# Pairing a minibinder with a WxL domain

An exposed β-strand poses a double problem for a binding partner: its backbone needs hydrogen bonds in the correct register, while the neighboring side chains need matching shape and polarity. Here such a strand lay beside a long loop in a WxL domain-containing protein from Bacillaceae.

Target sequence: MHKNSNVAIDRVKKRGENKMKNIFKKAAVSVATLGLVVSAFGATNYVEAAGPTITGGSLSMTPSTVGVEAFSAVTLDGATKYSYSKINNFTVSDSTGSGLGWHVKVKADQFKLVGGTDIDSNKLPLHSLSLESLATVTAQDTESMDPAGNINKLSGFIDSSDGVEILSAPVDEGMGTYDVSFAEESLKLTLLPKHVKAGTYESTITVSITSGP

Starting minibinder, 75 residues: MSKSYFFLPLEEYDPDEDDDYRGYGQSIAYSKEDDKWVLYQNKTVYYKDGEERDKEKKEFKTEEELLKYVKENYL

The predicted pose of the binder on its target:
């Protein structure tokens, strides 16, 4: 194990080519009912055909549970150490037709020593875990979707009490499907010697999406 | 939701094993992705003048299978 370790980083990128095409076969709505609309002002000298009924879809993330990479391992030596990870890529789709906007929040629980009692010395303090750089957001089709540049982006301490709203689409923005990605090592966990005991630490990190900016 | 563990090993040094060896660290994270449970593994071997990292992804059909693997190999 020690000196014969091979480091092979294989990335399998599976993007945007999923089964979206098959969904559109179900969503075809025949305009079988053309309604004639007569103006309410008593003018009956023109005919207005009804357009198609447009039904909103959902606001979602794909995958619905967003993971993180394993944090880089550390060995304690009495100095401040840093452990790194990143949030895995995900896609946001707002097909609601609502125009309400949306936001994505990332929240990490304080890292806690597994098997330890629930006391402060068994937890890393708040503000130990930071998203160091902004997410990269790309519209899957820049011609038909709201510009990704109008989506607000934030970084910060995701282990704060409320987490960080890392993405926010304002009202009337973010209608479309967007690929979200993060730089390698963009999650940084700071480990001060005075805070850290040898052992296993655990955190639950949640990425969530909510309607409204 | 994702769960992340990292292991802070007790300092271990074996001078008889390798003159260059300095330590070993590992951490894992897991979550459900689509229809499967995914485990990310990060292992680092520390040497006198550097380090080597090994990142690996492993997939399981159920959380139970993933947790059994974690218990047998990490806990």
């Amino acid at each position: 194990m020690h000196k014969n370790s091979n480091v092979a980083i294989d990335r399998v990128k599976k993007r945007g080519e999923n089964k979206m095409k098959n969904i559109f076969k179900k969503a075809a709505v025949s305009v079988a009912t053309l309604g004639l609309v007569v103006s309410a002002f008593g003018a009956t000298n023109y005919v207005e055909a009804a357009g198609p009924t447009i039904t909103g879809g959902s606001l979602s993330m794909t995958p619905s549970t967003v993971g993180v990479e394993a944090f880089s391992a550390v060995t304690l030596d009495g100095a401040t150490k840093y452990s790194y990870s990143k949030i895995n890529n995900f896609t946001v789709s707002d097909s609601t037709g609502s125009g309400l906007g949306w936001h994505v929040k990332v929240k990490a629980d304080q890292f806690k020593l597994v098997g330890g009692t629930d006391i402060d010395s068994n937890k890393l303090p708040l503000h130990s875990l930071s998203l160091e750089s902004l997410a990269t957001v790309t519209a899957q089709d820049t011609e038909s979707m709201d510009p990704a540049g109008n989506i607000n982006k934030l970084s910060g301490f995701i282990d704060s009490s409320d987490g960080v709203e890392i993405l926010s689409a304002p009202v009337d923005e973010g209608m479309g499907t967007y690929d979200v990605s993060f730089a390698e090592e963009s999650l940084k966990l700071t480990l001060l010697p005075k805070h850290v005991k040898a052992g296993t630490y655990e955190s639950t990190i949640t990425v969530s999406i909510t309607s409204g900016p | 939701m994702s769960k992340s563990y990292f292991f802070l090993p007790l300092e271990e040094y074996d001078p008889d094993e390798d003159d260059d060896y300095r330590g070993y660290g590992q951490s894992i994270a897991y979550s459900k992705e689509d229809d499967k449970w995914v485990l990310y593994q990060n292992k680092t071997v520390y040497y006198k003048d550097g380090e080597e990292r090994d990142k690996e992804k492993k997939e399981f059909k159920t959380e139970e299978e993933l947790l059994k693997y974690v218990k047998e190999n990490y806990l």

The binder's first strand ran antiparallel to target residues 199–206, while its second and third strands met the loop around target Phe71. All structures and binding effects were model predictions, and experiments might tell a different story. Every edit was made to the binder and judged against the best design so far.

## The face against the target loop

The first candidate, p.Asn42Gln, lengthened a third-strand residue that grazed target residues Ala70 to Ala73. It underperformed in silico. No reliable pose emerged, though the extra methylene may have misplaced the amide beside the loop.

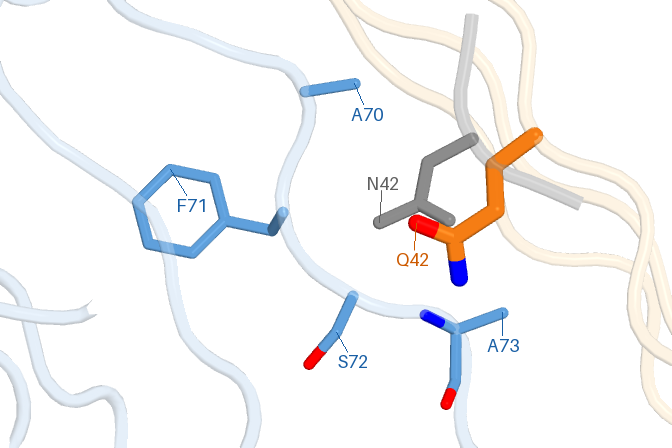
The p.Asn42Gln site beside target Ala70, Phe71, Ser72 and Ala73, with the old side chain gray, the new one orange and target residues blue. Throughout, dashed lines are the polar contacts of just the one model drawn; a bond that most other predictions lack is treated as absent in the text.

On the second strand, p.Ala29Tyr replaced a methyl group resting against target Val68 and Ala70. The modelled interaction got weaker. Its geometry was uncertain, but a phenol ring was plausibly too large for this close approach.

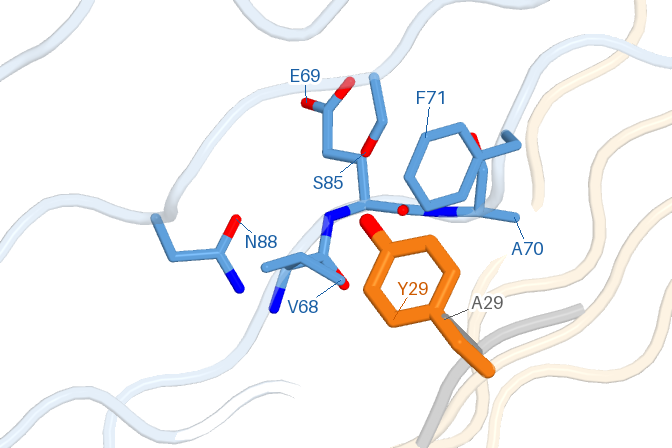
The p.Ala29Tyr site with target Val68, Ala70 and Phe71.

## Charged positions on the sheet

The edit p.Glu52Asn removed a fourth-strand charge that had no lasting contact with the target. It was predicted to be tolerated. Asn52 also made no lasting contact, and although the pose shifted and rearranged the first strand's hydrogen bonds, there was no net benefit.

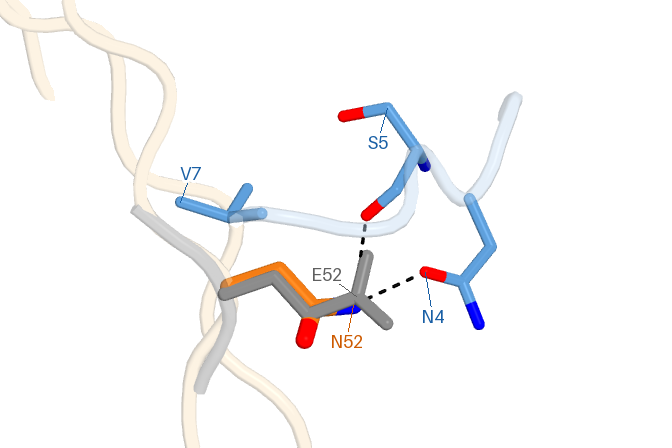
The p.Glu52Asn site with target Asn4, Ser5 and Val7.

With p.Lys3Glu, a first-strand residue salt-bridged to target Glu202 had its charge reversed. This candidate was expected to be a weaker binder. It had no dependable pose, and repulsion between two carboxylates was the likely cause.

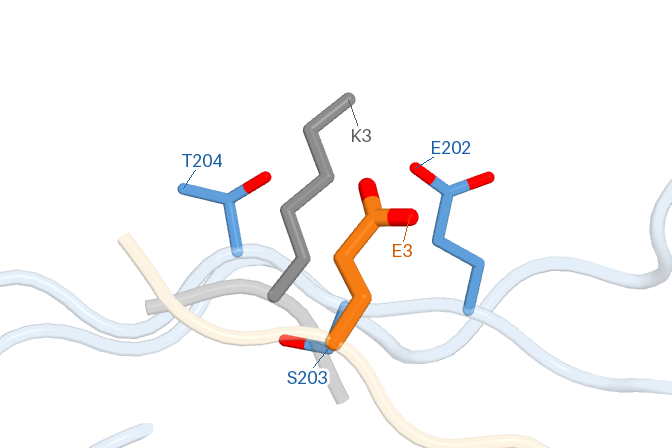
The p.Lys3Glu site with target Glu202, Ser203 and Thr204.

## Around target Ala73

The third-strand edit p.Tyr46Phe removed the hydroxyl from a residue hydrogen-bonded to the backbone of target Ala73. It outperformed the starting design in silico and was carried forward. Phe46 packed against target Ala73, Val74 and Thr75, and binder Asn42 gained a hydrogen bond to the target's Phe71 backbone. Without a hydroxyl to satisfy, the ring could probably settle more closely on the loop.

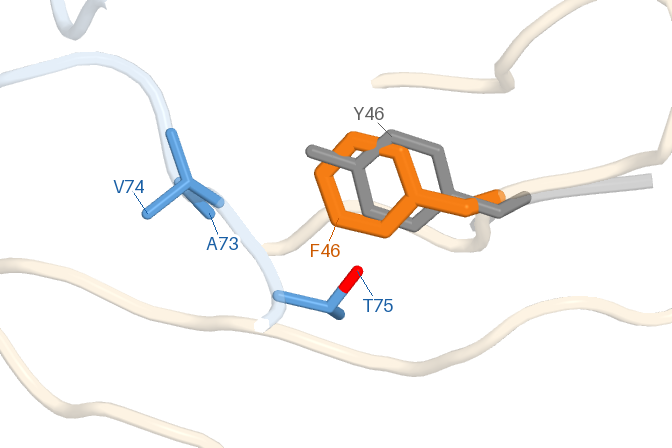
The p.Tyr46Phe site with target Ala73, Val74 and Thr75.

Next, p.Gln26Asn shortened a second-strand amide that only brushed target Ala73. The modelled interaction was essentially unchanged, and the edit was set aside. Asn26 remained just as marginal, while binder Arg53 traded a salt bridge with target Glu185 for contacts with target Ser72 and Ala73.

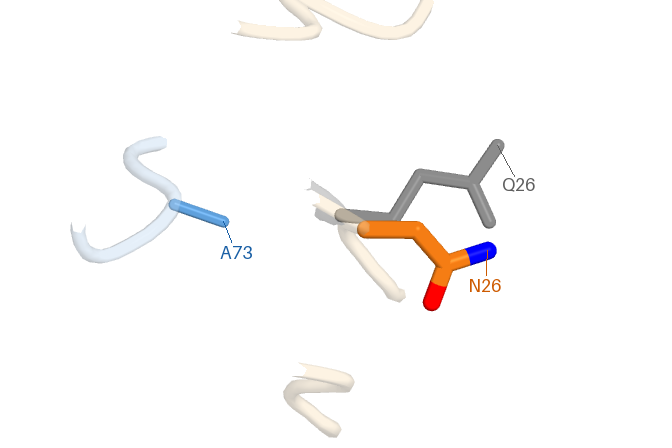
The p.Gln26Asn site with target Ala73.

## The rim

In a binder loop, p.Asp34Glu extended an acid that skimmed target Pro63. This was predicted to be neutral. The contact stayed faint, presumably because proline offered neither carboxylate a partner.

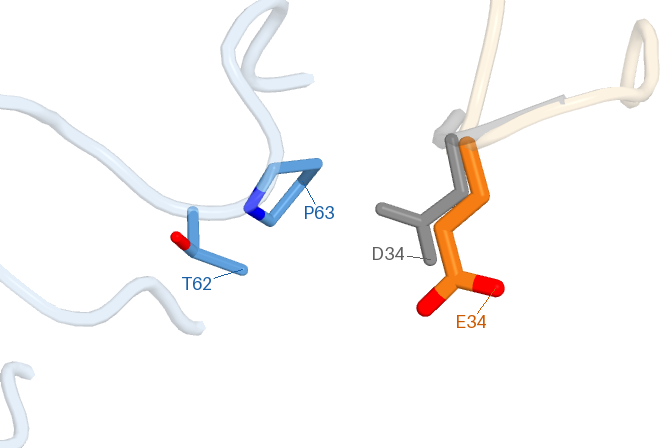
The p.Asp34Glu site with target Thr62 and Pro63.

At the N-terminus, p.Met1Phe replaced a side chain lying on target Thr204. The candidate performed about equally in silico and was not kept. Phe1 reached both Thr204 and Thr206 on the target, but covering these small polar residues apparently added little.

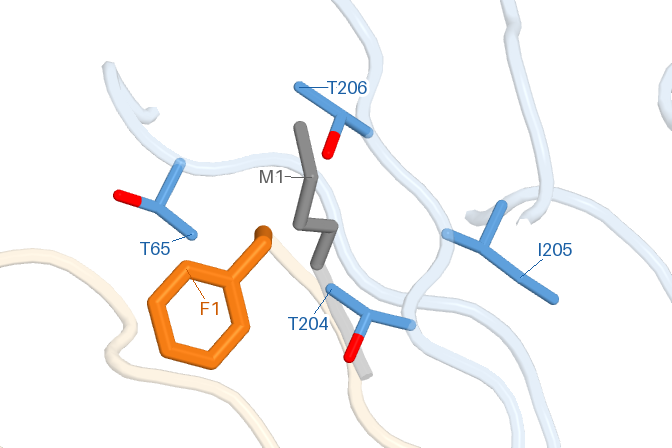
The p.Met1Phe site with target Thr204, Ile205 and Thr206.

## Polar contacts with loop and strand

The edit p.Ser27Arg altered a second-strand residue hydrogen-bonded to the backbone of target Phe71. It was predicted to be severely damaging. No trustworthy pose remained; a long, charged side chain probably could not fit where serine had reached the backbone.

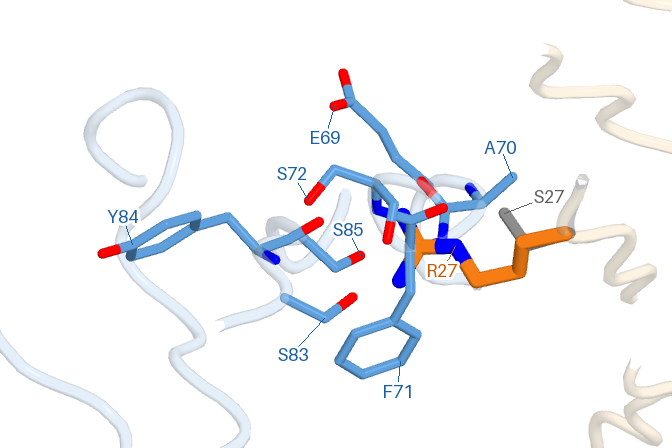
The p.Ser27Arg site with target Phe71, Ser72 and Ser83.

The edit p.Lys3Glu then recurred in the Phe46 design, where Lys3 still paired with target Glu202. The modelled interaction got much weaker. The pose was again unresolved, consistent with a need for complementary charge here.

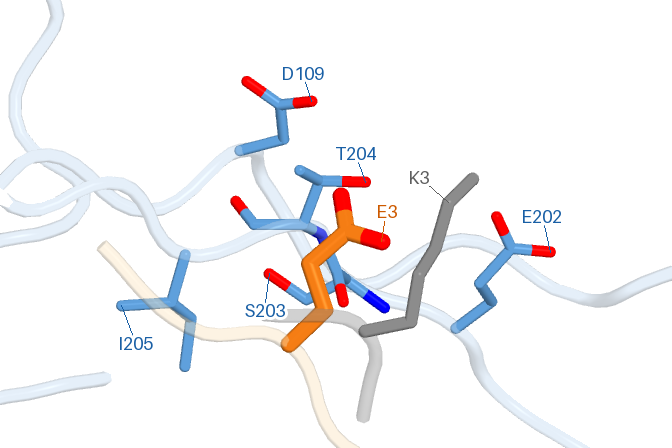
The p.Lys3Glu site with target Asp109, Glu202 and Thr204.

On the third strand, p.Tyr40Ile replaced a side chain hydrogen-bonded to target Asn88. The candidate was expected to bind about as well as the best design so far and was not retained. In a shifted pose, Ile40 packed against target Ala70 and binder Ser2 bonded to the target's Val68 backbone, perhaps offsetting the loss of the Asn88 bond and the Arg53 salt bridge.

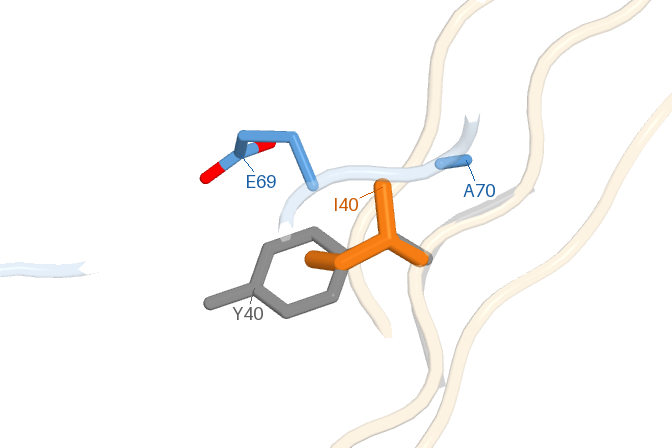
The p.Tyr40Ile site with target Glu69 and Ala70.

## The helix and the flanks

In the binder's helix, p.Val70Ile enlarged a residue with no persistent target contact. It made no clear difference in silico. Ile70 likewise had no target partner, and the edit's own contacts did not explain an accompanying shift in pose.

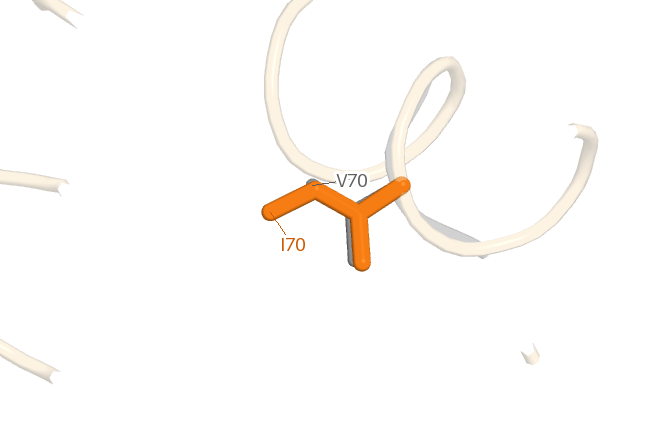
The p.Val70Ile site, with no target residue near enough to be drawn.

Just beyond the first strand, p.Pro9Ser freed the backbone of a residue in slight contact with target Val74, Thr75 and Leu76. It was predicted to be tolerated, without advantage, so proline stayed. Binder Ser9 and Glu11 formed backbone hydrogen bonds with target Leu76, and binder Leu10 packed against it. The Arg53 salt bridge was lost, and added flexibility may also have offset the gains.

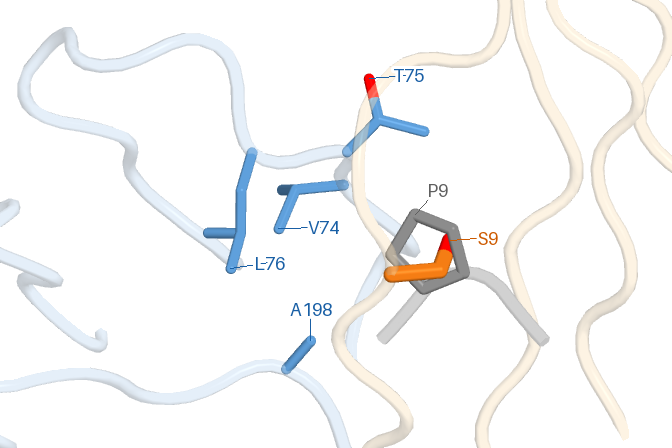
The p.Pro9Ser site with target Val74, Thr75 and Leu76.

The edit p.Lys32Asp reversed a second-strand charge at the fringe of target Thr65. Predicted binding stayed about level. Asp32 was equally peripheral, and the Arg53 salt bridge again disappeared. Unlike position 3, this position had no charged target partner, which probably explained its indifference.

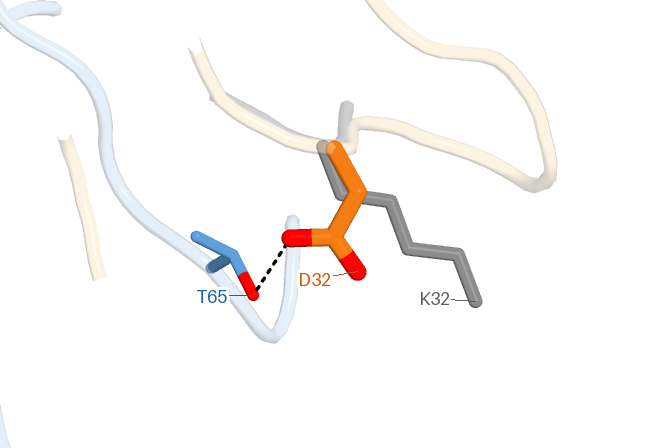
The p.Lys32Asp site with target Thr65.

## The inward face of the paired strand

The edit p.Ser4Val replaced a small polar side chain lying against target Phe71 and Phe111, at a position backbone-paired with target Ser203. The modelled interaction got stronger, and this candidate, carrying Phe46 and Val4, became the best design so far. Val4 kept those contacts and added target Ile205, while binder Ser2 bonded to the backbone of target Val66 and Val68. A nonpolar, β-branched residue probably suited both the hydrophobic surroundings and the strand conformation.

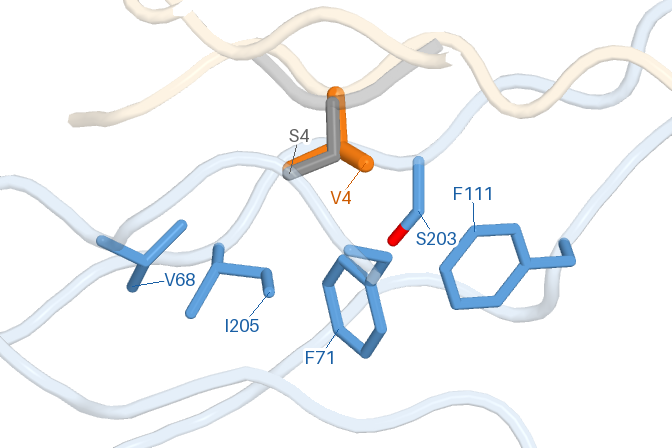
The p.Ser4Val site with target Phe71, Phe111 and Ile205.

Two positions along, p.Phe6Met replaced a ring that then touched target Phe71, Val74, Ser83 and Leu191, at a position backbone-paired with target Tyr201. This candidate was expected to be a much stronger binder and was adopted. Met6 preserved the pairing and packed against target Phe71 and Phe111, while binder Leu8 took up contact with target Leu191. The flexible thioether side chain may have fitted among the aromatic residues more easily than a rigid ring, even with fewer partners.

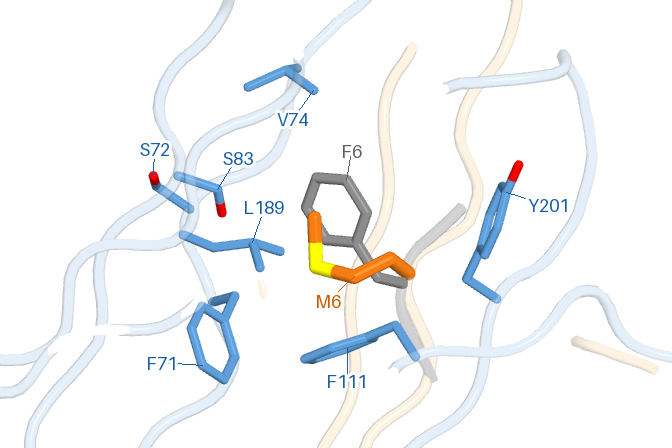
The p.Phe6Met site with target Phe71, Phe111 and Tyr201.

## The assembled interface

The best design overall carried p.Ser4Val + p.Phe6Met + p.Tyr46Phe. It far outperformed the starting design in silico, and its interface was predicted with confidence.

Final sequence: MSKVYMFLPLEEYDPDEDDDYRGYGQSIAYSKEDDKWVLYQNKTVFYKDGEERDKEKKEFKTEEELLKYVKENYL

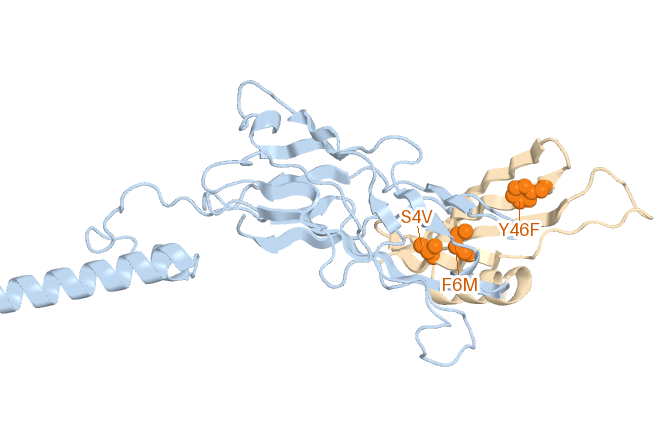
The final complex, with the target pale blue, the binder pale orange and the side chains of p.Ser4Val + p.Phe6Met + p.Tyr46Phe as orange spheres.

The predictions favored a binder strand whose positions 2, 4, 6 and 8 paired with the backbone of target Ile205, Ser203, Tyr201 and Gly199. Its inward face did best with nonpolar side chains of moderate size: branched Val4 and flexible Met6 against target Phe71 and Phe111, accompanied by Leu8 against target Leu76 and Leu191. On the opposite face, they favored positive Lys3 beside target Glu202.

Along the target loop, the predictions favored compact residues on the binder, namely Ala29 and the backbone-bonding Ser27 and Asn42, with a nonpolar ring at position 46 covering target Ala73 to Thr75. The changes to avoid were an acid at position 3 and the bulkier replacements tried at 27, 29 and 42. Edits at the rim or away from the target brought little, and the salt bridge to target Glu185 appeared dispensable. Fit within the hydrophobic center seemed to matter more than simply adding contacts.